Researcher: The target is a YlxR domain-containing protein from unclassified Chloroflexota, possibly just one domain of it: MKHIPQRTCIACREVKPKRQLIRVVYSSATRIAEVDRSGRKPGRGAYLCSASSCWGKRLSKNRLEHVLRGRIGNENWADIVRSGAELTANVEERSLEVGDLE

The starting nanobody, numbered sequentially along its chain, is: EVQLQASGGGLVQPGGSLRLSCAASGILSNMFLASWYRQAPGKQREVVATIIFEDNTNYQDSVEGRFTISRDMAKNTVYLQMNSLKPEDTAVYFCNAYSPRKKGGDYWGQGTQVTVSS

Structure prediction before any mutation:
């Protein structure tokens, strides 16, 4: 019987199928974390839902650093948040024609 | 189009305070991420503070405890309260906003000079 890999979202702590989560990967070689859209980039990974609350209010820089076992510089942090905001906004836009983002 | 205007810079003595403002013109109902950057002469631009929504803030280590980023969603304005200013805070300060909508991206304001000198 096949099983589907599951991961815990670091923001909301819910367990979900891995394919439904956004991966953030950390490279110890470059000391850079980034959103990994392919899911195949080498490095330690952390997972978040594609919900805007998990990339905004609930997202903790310190928790992400803990899971990735690496420090995240402030510009790197801003880039990660931008990437997540872009991905979650696209999902929410399909679901909501009249946006509460206006 | 979103247009940003940064203001509030000036000359101040060490230990003094300034409040920077960055107002967005145009219709931007959700600046998901807003940031203040600074650039001192001969140095690269660096992130000073970031805010997600109204209250998820992060600061550069050298300013934490002295600077406070905040925003007024109704006025579409981002602030940087700078207290206990030091000569090393001297720089041109820039505001940045990121909009996640399809026409979004990074928007930058013109810089405002902050000079901390006796």
């Amino acid at each position: 019987m096949k099983h589907i890999p599951q991961r815990t979202c670091i923001a909301c702590r819910e367990v979900k199928p891995k394919r439904q989560l956004i991966r953030v990967v950390y490279s110890s070689a470059t000391r850079i974390a980034e959103v990994d859209r392919s899911g195949r980039k080498p490095g330690r990974g952390a997972y978040l839902c594609s919900a805007s609350s998990c990339w905004g209010k609930r997202l903790s820089k310190n928790r992400l650093e803990h899971v990735l076992r690496g420090r995240i510089g402030n510009e790197n942090w801003a880039d990660i948040v931008r990437s997540g905001a872009e991905l979650t906004a696209n999902v929410e836009e399909r679901s909501l024609e009249v946006g509460d983002l206006e | 189009e979103v247009q940003l205007q940064a203001s509030g810079g000036g000359l101040v003595q060490p230990g003094g305070s300034l409040r920077l403002s960055c107002a967005a013109s145009g219709i931007l109902s959700n600046m998901f991420l807003a940031s203040w950057y600074r650039q001192a002469p001969g140095k690269q631009r660096e992130v000073v503070a970031t805010i997600i929504f109204e209250d998820n803030t992060n600061y550069q280590d050298s300013v934490e405890g002295r600077f406070t980023i905040s925003r007024d969603m109704a006025k579409n304005t981002v602030y940087l309260q700078m207290n206990s200013l030091k000569p090393e805070d001297t720089a041109v300060y820039f505001c940045n906003a990121y909009s996640p909508r399809k026409k979004g991206g990074d928007y930058w304001g013109q810089g405002t000079q902050v000079t901390v000198s006796s």

Modeller: Every structure and binding effect here comes from computation rather than measurement.

Researcher: What does L33R do in the nanobody's CDR1?

Modeller: It is predicted to weaken binding sharply. Binder L33 rests against V81 and R82 on a target helix, and the mutant has no reliable pose. Arginine probably suits neither neighbour, bringing charge to a greasy valine and repelling the target's own arginine.

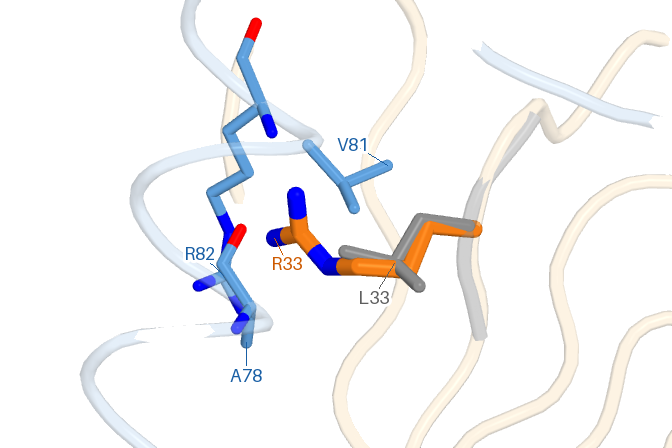
L33R, laid onto the earlier design's pose, near target A78, V81 and R82, with the old side chain gray, the new one orange and target residues blue. Throughout, dashed lines are the polar contacts of just the one model drawn; the text counts only contacts that most of the models share.

Researcher: And F32L, next door?

Modeller: That comes out behind the baseline, still the starting design, in the prediction. The binder's F32 ring lies against target V81 and A85, whereas with leucine the placement becomes uncertain. Leucine is hydrophobic too, so the ring's size or flat shape may matter.

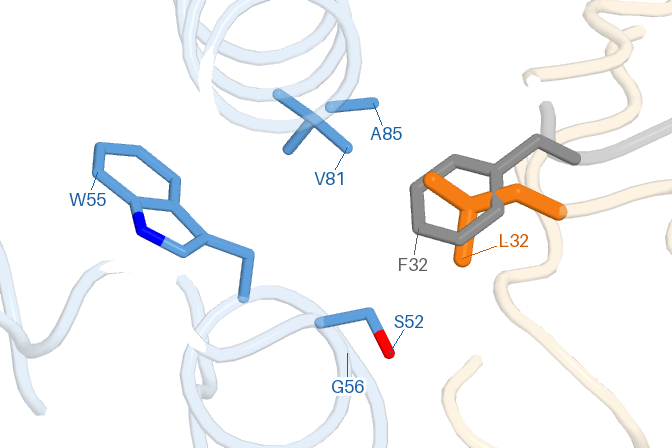
F32L with target S52, W55, G56, V81 and A85.

Researcher: How does Y98D fare in CDR3?

Modeller: Predicted affinity decreases greatly. Binder Y98 packs against target R82 and A85, and the aspartate mutant cannot be placed with confidence. An acid near arginine sounds attractive, but this one gives up the ring's broad surface and may be repelled by target E86.

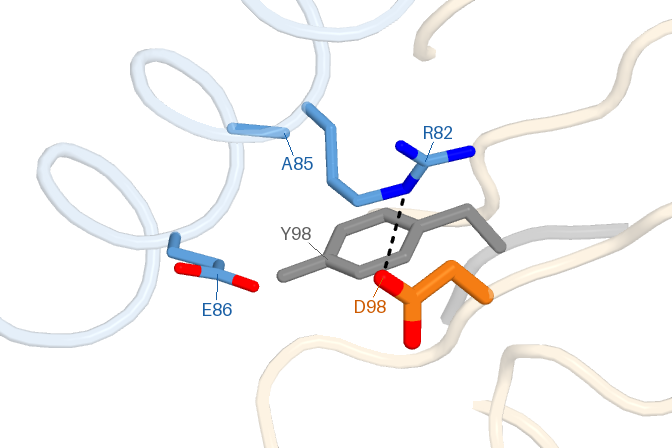
Y98D with target R82, A85 and E86.

Researcher: What about the longer acid, Y98E?

Modeller: It comes out far behind in the prediction too. The tyrosine's fit against target R82 and A85 gives way to an uncertain pose, so extra reach apparently does not make an acid a substitute for the ring.

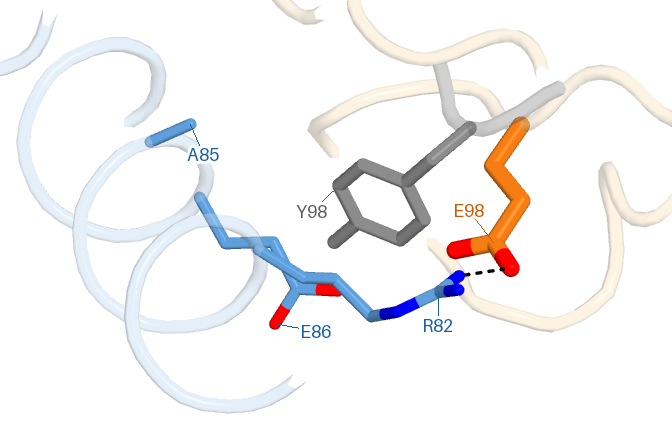
Y98E with target R82, A85 and E86.

Researcher: What happens with N56Y in CDR2?

Modeller: This replacement is predicted to diminish binding severely. Binder N56 hydrogen-bonds to the backbone of G56 and L59 in a target loop, and no dependable pose emerges with tyrosine. Its bulky ring probably cannot put a polar group where the compact amide does.

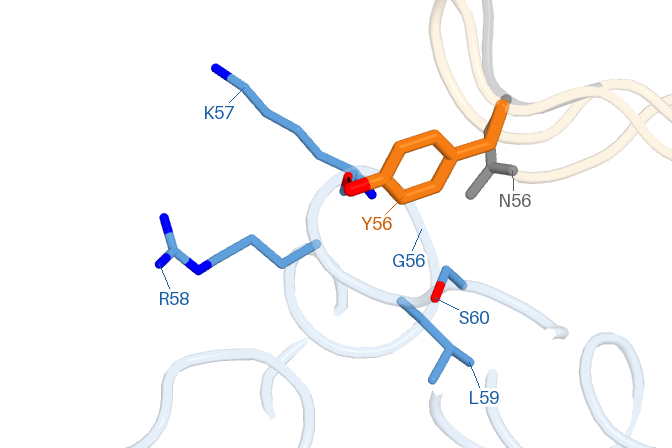
N56Y with target G56, K57, R58, L59 and S60.

Researcher: Back in CDR3, what does Y98Q give?

Modeller: Predicted affinity decreases by a wide margin, and the pose is again unresolved. Glutamine is neutral, so negative charge cannot be the whole problem at this position. Losing the ring that covers target R82 and A85 is the likelier common cause.

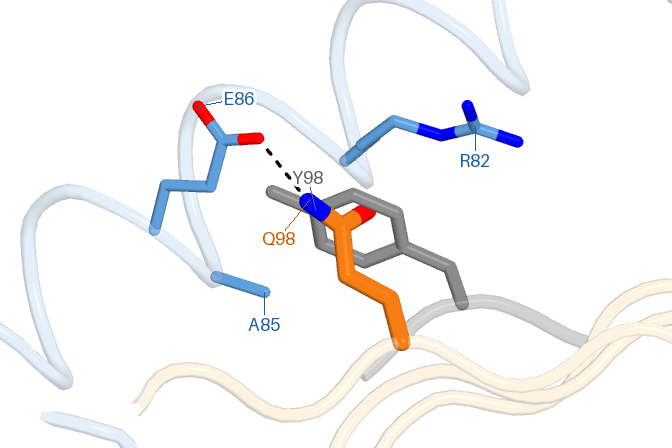
Y98Q with target R82, A85 and E86.

Researcher: And Y98H?

Modeller: It is predicted to weaken binding, though less drastically than the acids or glutamine. This mutant also lacks a trustworthy pose. Histidine's smaller, more polar ring may replace only part of the tyrosine's packing against target R82 and A85.

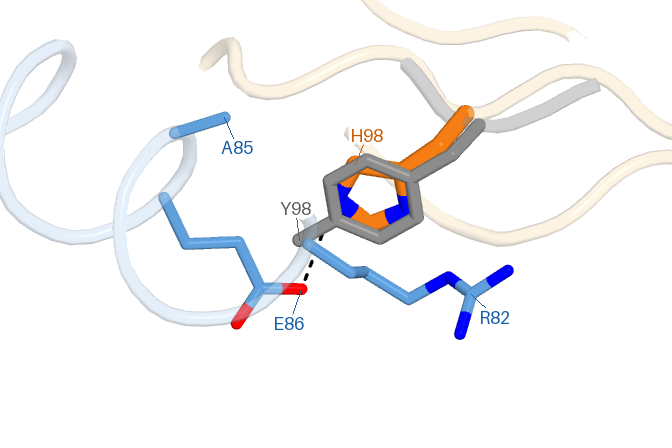
Y98H with target R82, A85 and E86.

Researcher: How does L33F compare with the baseline?

Modeller: It comes out far behind in the prediction. Leucine fits against target V81 and R82, while phenylalanine leaves the docking uncertain. Since arginine also does poorly here, I infer that the space is too tight for larger side chains, even hydrophobic ones.

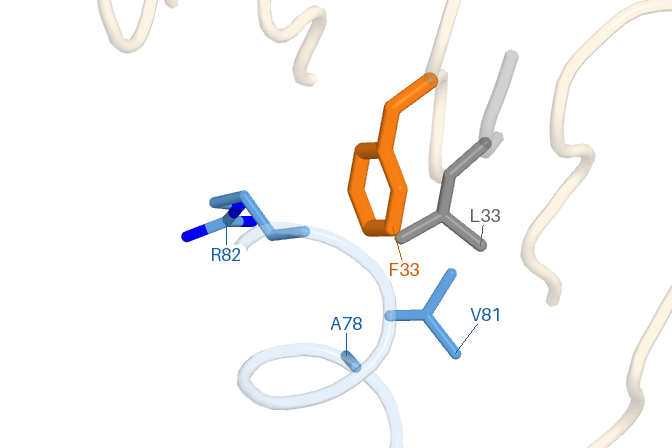
L33F with target A78, V81 and R82.

Researcher: What is the effect of Y98F?

Modeller: It is predicted to strengthen binding, and this mutant becomes the baseline. The ring stays against target R82, and its other contact shifts from A85 to E86. Only the hydroxyl is removed, which may let the ring settle better or spare the cost of burying a polar group. Together, the replacements here suggest a preference for a nonpolar aromatic side chain.

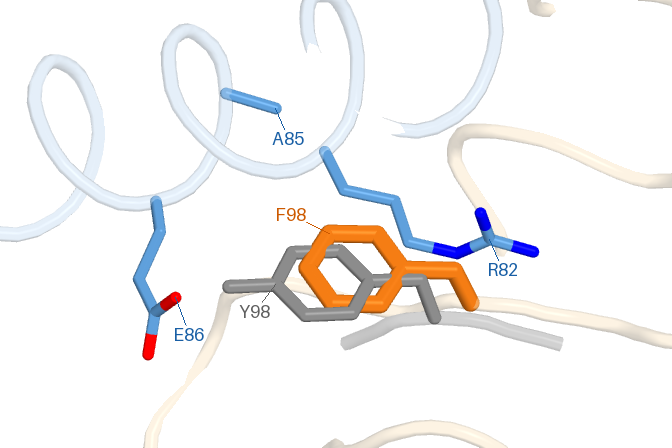
Y98F with target R82, A85 and E86.

Researcher: With F98 in place, what about P100D?

Modeller: Predicted affinity decreases steeply. Binder P100 sits against A85 and A89 on the target helix, and aspartate yields no convincing pose. These alanine side chains offer nothing to a charge, and losing proline may also loosen CDR3.

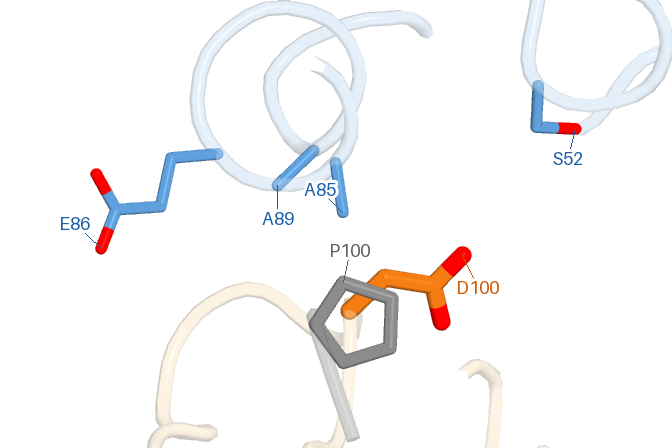
P100D with target S52, A85, E86 and A89.

Researcher: How does D106Q do, further along CDR3?

Modeller: It comes out ahead in the prediction and is carried forward, making the baseline Y98F/D106Q. Binder D106 forms a salt bridge with target R82, whereas glutamine simply packs against that arginine. The hydrogen bond from binder N96 to R82 disappears as well. The contacts do not explain the gain, though a neutral side chain may be cheaper to strip of water.

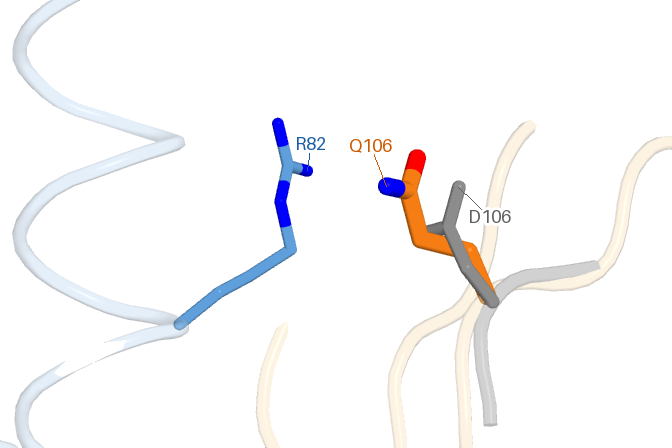
D106Q with target R82.

Researcher: What does N56S do in CDR2?

Modeller: It is predicted to diminish binding heavily. The asparagine's hydrogen bonds to the backbone of target G56 and L59 vanish, and serine makes no lasting contact. Binder L33 gains packing against target V81, and binder I52 against target W77, evidently without compensating. Serine is probably too short and tyrosine too bulky to do the amide's job.

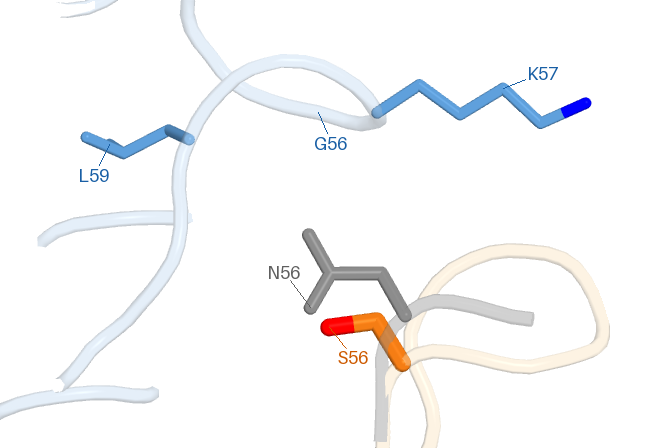
N56S with target G56, K57 and L59.

Researcher: And N58D, in the same loop?

Modeller: This one is predicted to boost binding, so the baseline becomes Y98F/D106Q/N58D. Aspartate keeps the asparagine's packing against target K61 and W77, and adds a salt bridge to K61 and a hydrogen bond to target N74. The backbone of binder Y59 now bonds to N74 too. Elsewhere, binder I52 picks up target W77, and binder L33 trades target A78 for V81. The likely advantage is a charge that complements the lysine with almost no change in shape.

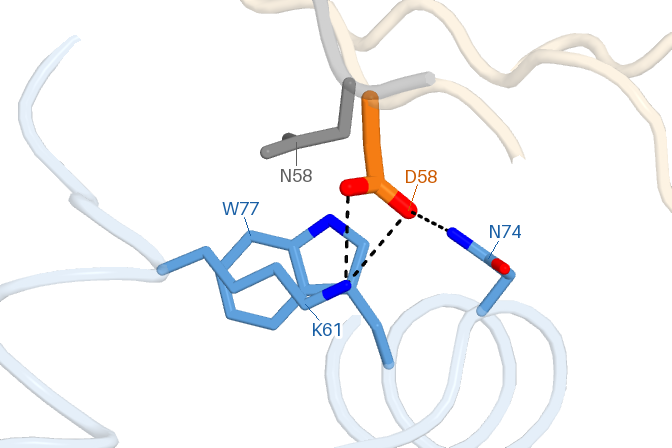
N58D with target K61, N74 and W77.

Researcher: How does F32Y turn out in CDR1?

Modeller: Predicted affinity is essentially unchanged, so the baseline keeps F32. That ring now touches target W55, G56, V81 and A85. Tyrosine retains W55 and A85 and hydrogen-bonds to the backbone of target S52 and W55, but lets go of G56 and V81. Binder F98 gains contact with target E86, while binder F53 loses target K57. The new bonds seem merely to offset the lost packing.

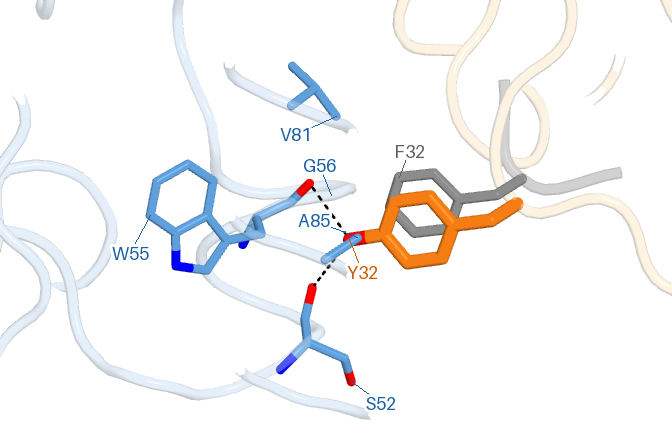
F32Y with target S52, W55, G56, V81 and A85.

Researcher: What about D58G?

Modeller: In the prediction it comes out far behind, with no well-defined pose. Glycine removes the side chain that packs against target K61 and W77, pairs with the lysine's charge and bonds to target N74. It may also make CDR2 floppier.

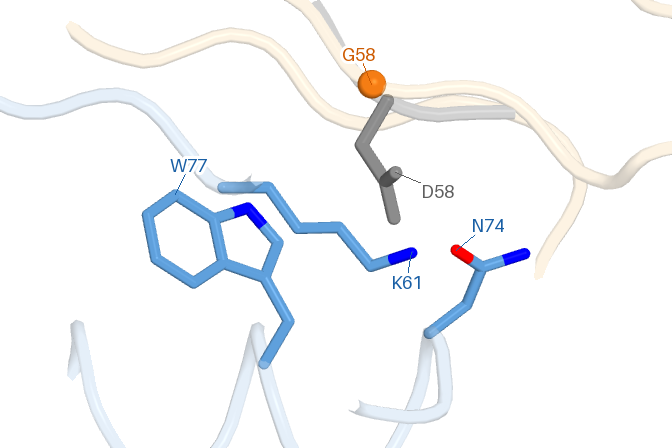
D58G with target K61, N74 and W77.

Researcher: And K102Q in CDR3?

Modeller: It comes out about level in the prediction, and the baseline stays. Binder K102 hydrogen-bonds through its backbone to target E93, while glutamine holds no consistent contact. Binder R101 gains a salt bridge to target E92 and binder N96 regains its bond to target R82, but binder F32 loses target G56. This edge of the interface seems able to rearrange at little cost.

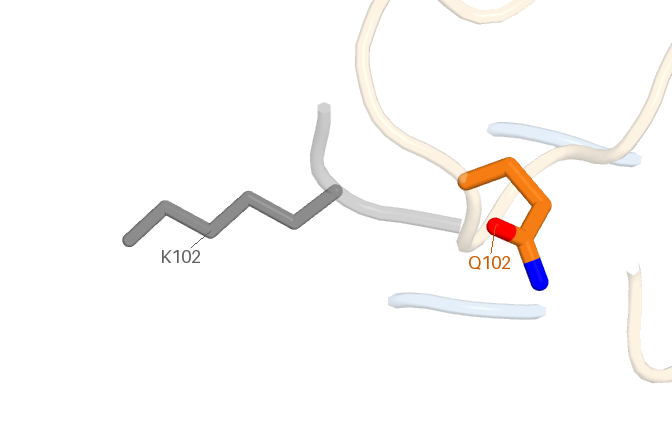
K102Q, with the old binder laid onto the new pose and no target residue close enough to be drawn.

Researcher: Which design is best overall?

Modeller: N58D/Y98F/D106Q comes out far ahead of the start in the prediction, with a confidently modelled interface. Its sequence is: EVQLQASGGGLVQPGGSLRLSCAASGILSNMFLASWYRQAPGKQREVVATIIFEDNTDYQDSVEGRFTISRDMAKNTVYLQMNSLKPEDTAVYFCNAFSPRKKGGQYWGQGTQVTVSS

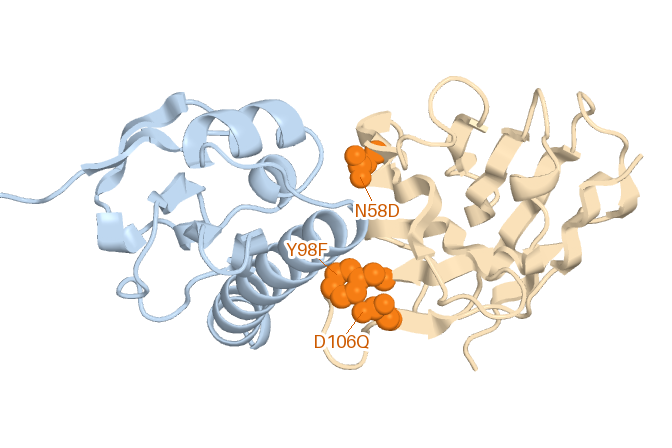
The whole final complex, with the target pale blue, the binder pale orange and side chains that differ from the start as orange spheres.

Researcher: So what does this target want from a binder?

Modeller: The predictions favor close, largely nonpolar packing along the target helix bearing V81, R82, A85 and A89. On the binder, that means an aromatic ring at 32, leucine at 33, phenylalanine at 98 and proline at 100. Against target R82, neutral glutamine at binder position 106 is preferred to aspartate, despite the lost salt bridge.

In CDR2, they favor precisely placed polar groups: asparagine at 56 for the backbone of target G56 and L59, and aspartate at 58 for target K61 and N74. Binder V47, I52 and F53 add packing but are not varied here, and position 102 tolerates glutamine.

The replacements to avoid are larger side chains at binder position 33, leucine at 32, acids or other polar substitutes at 98, aspartate at 100, serine or tyrosine at 56, and glycine at 58.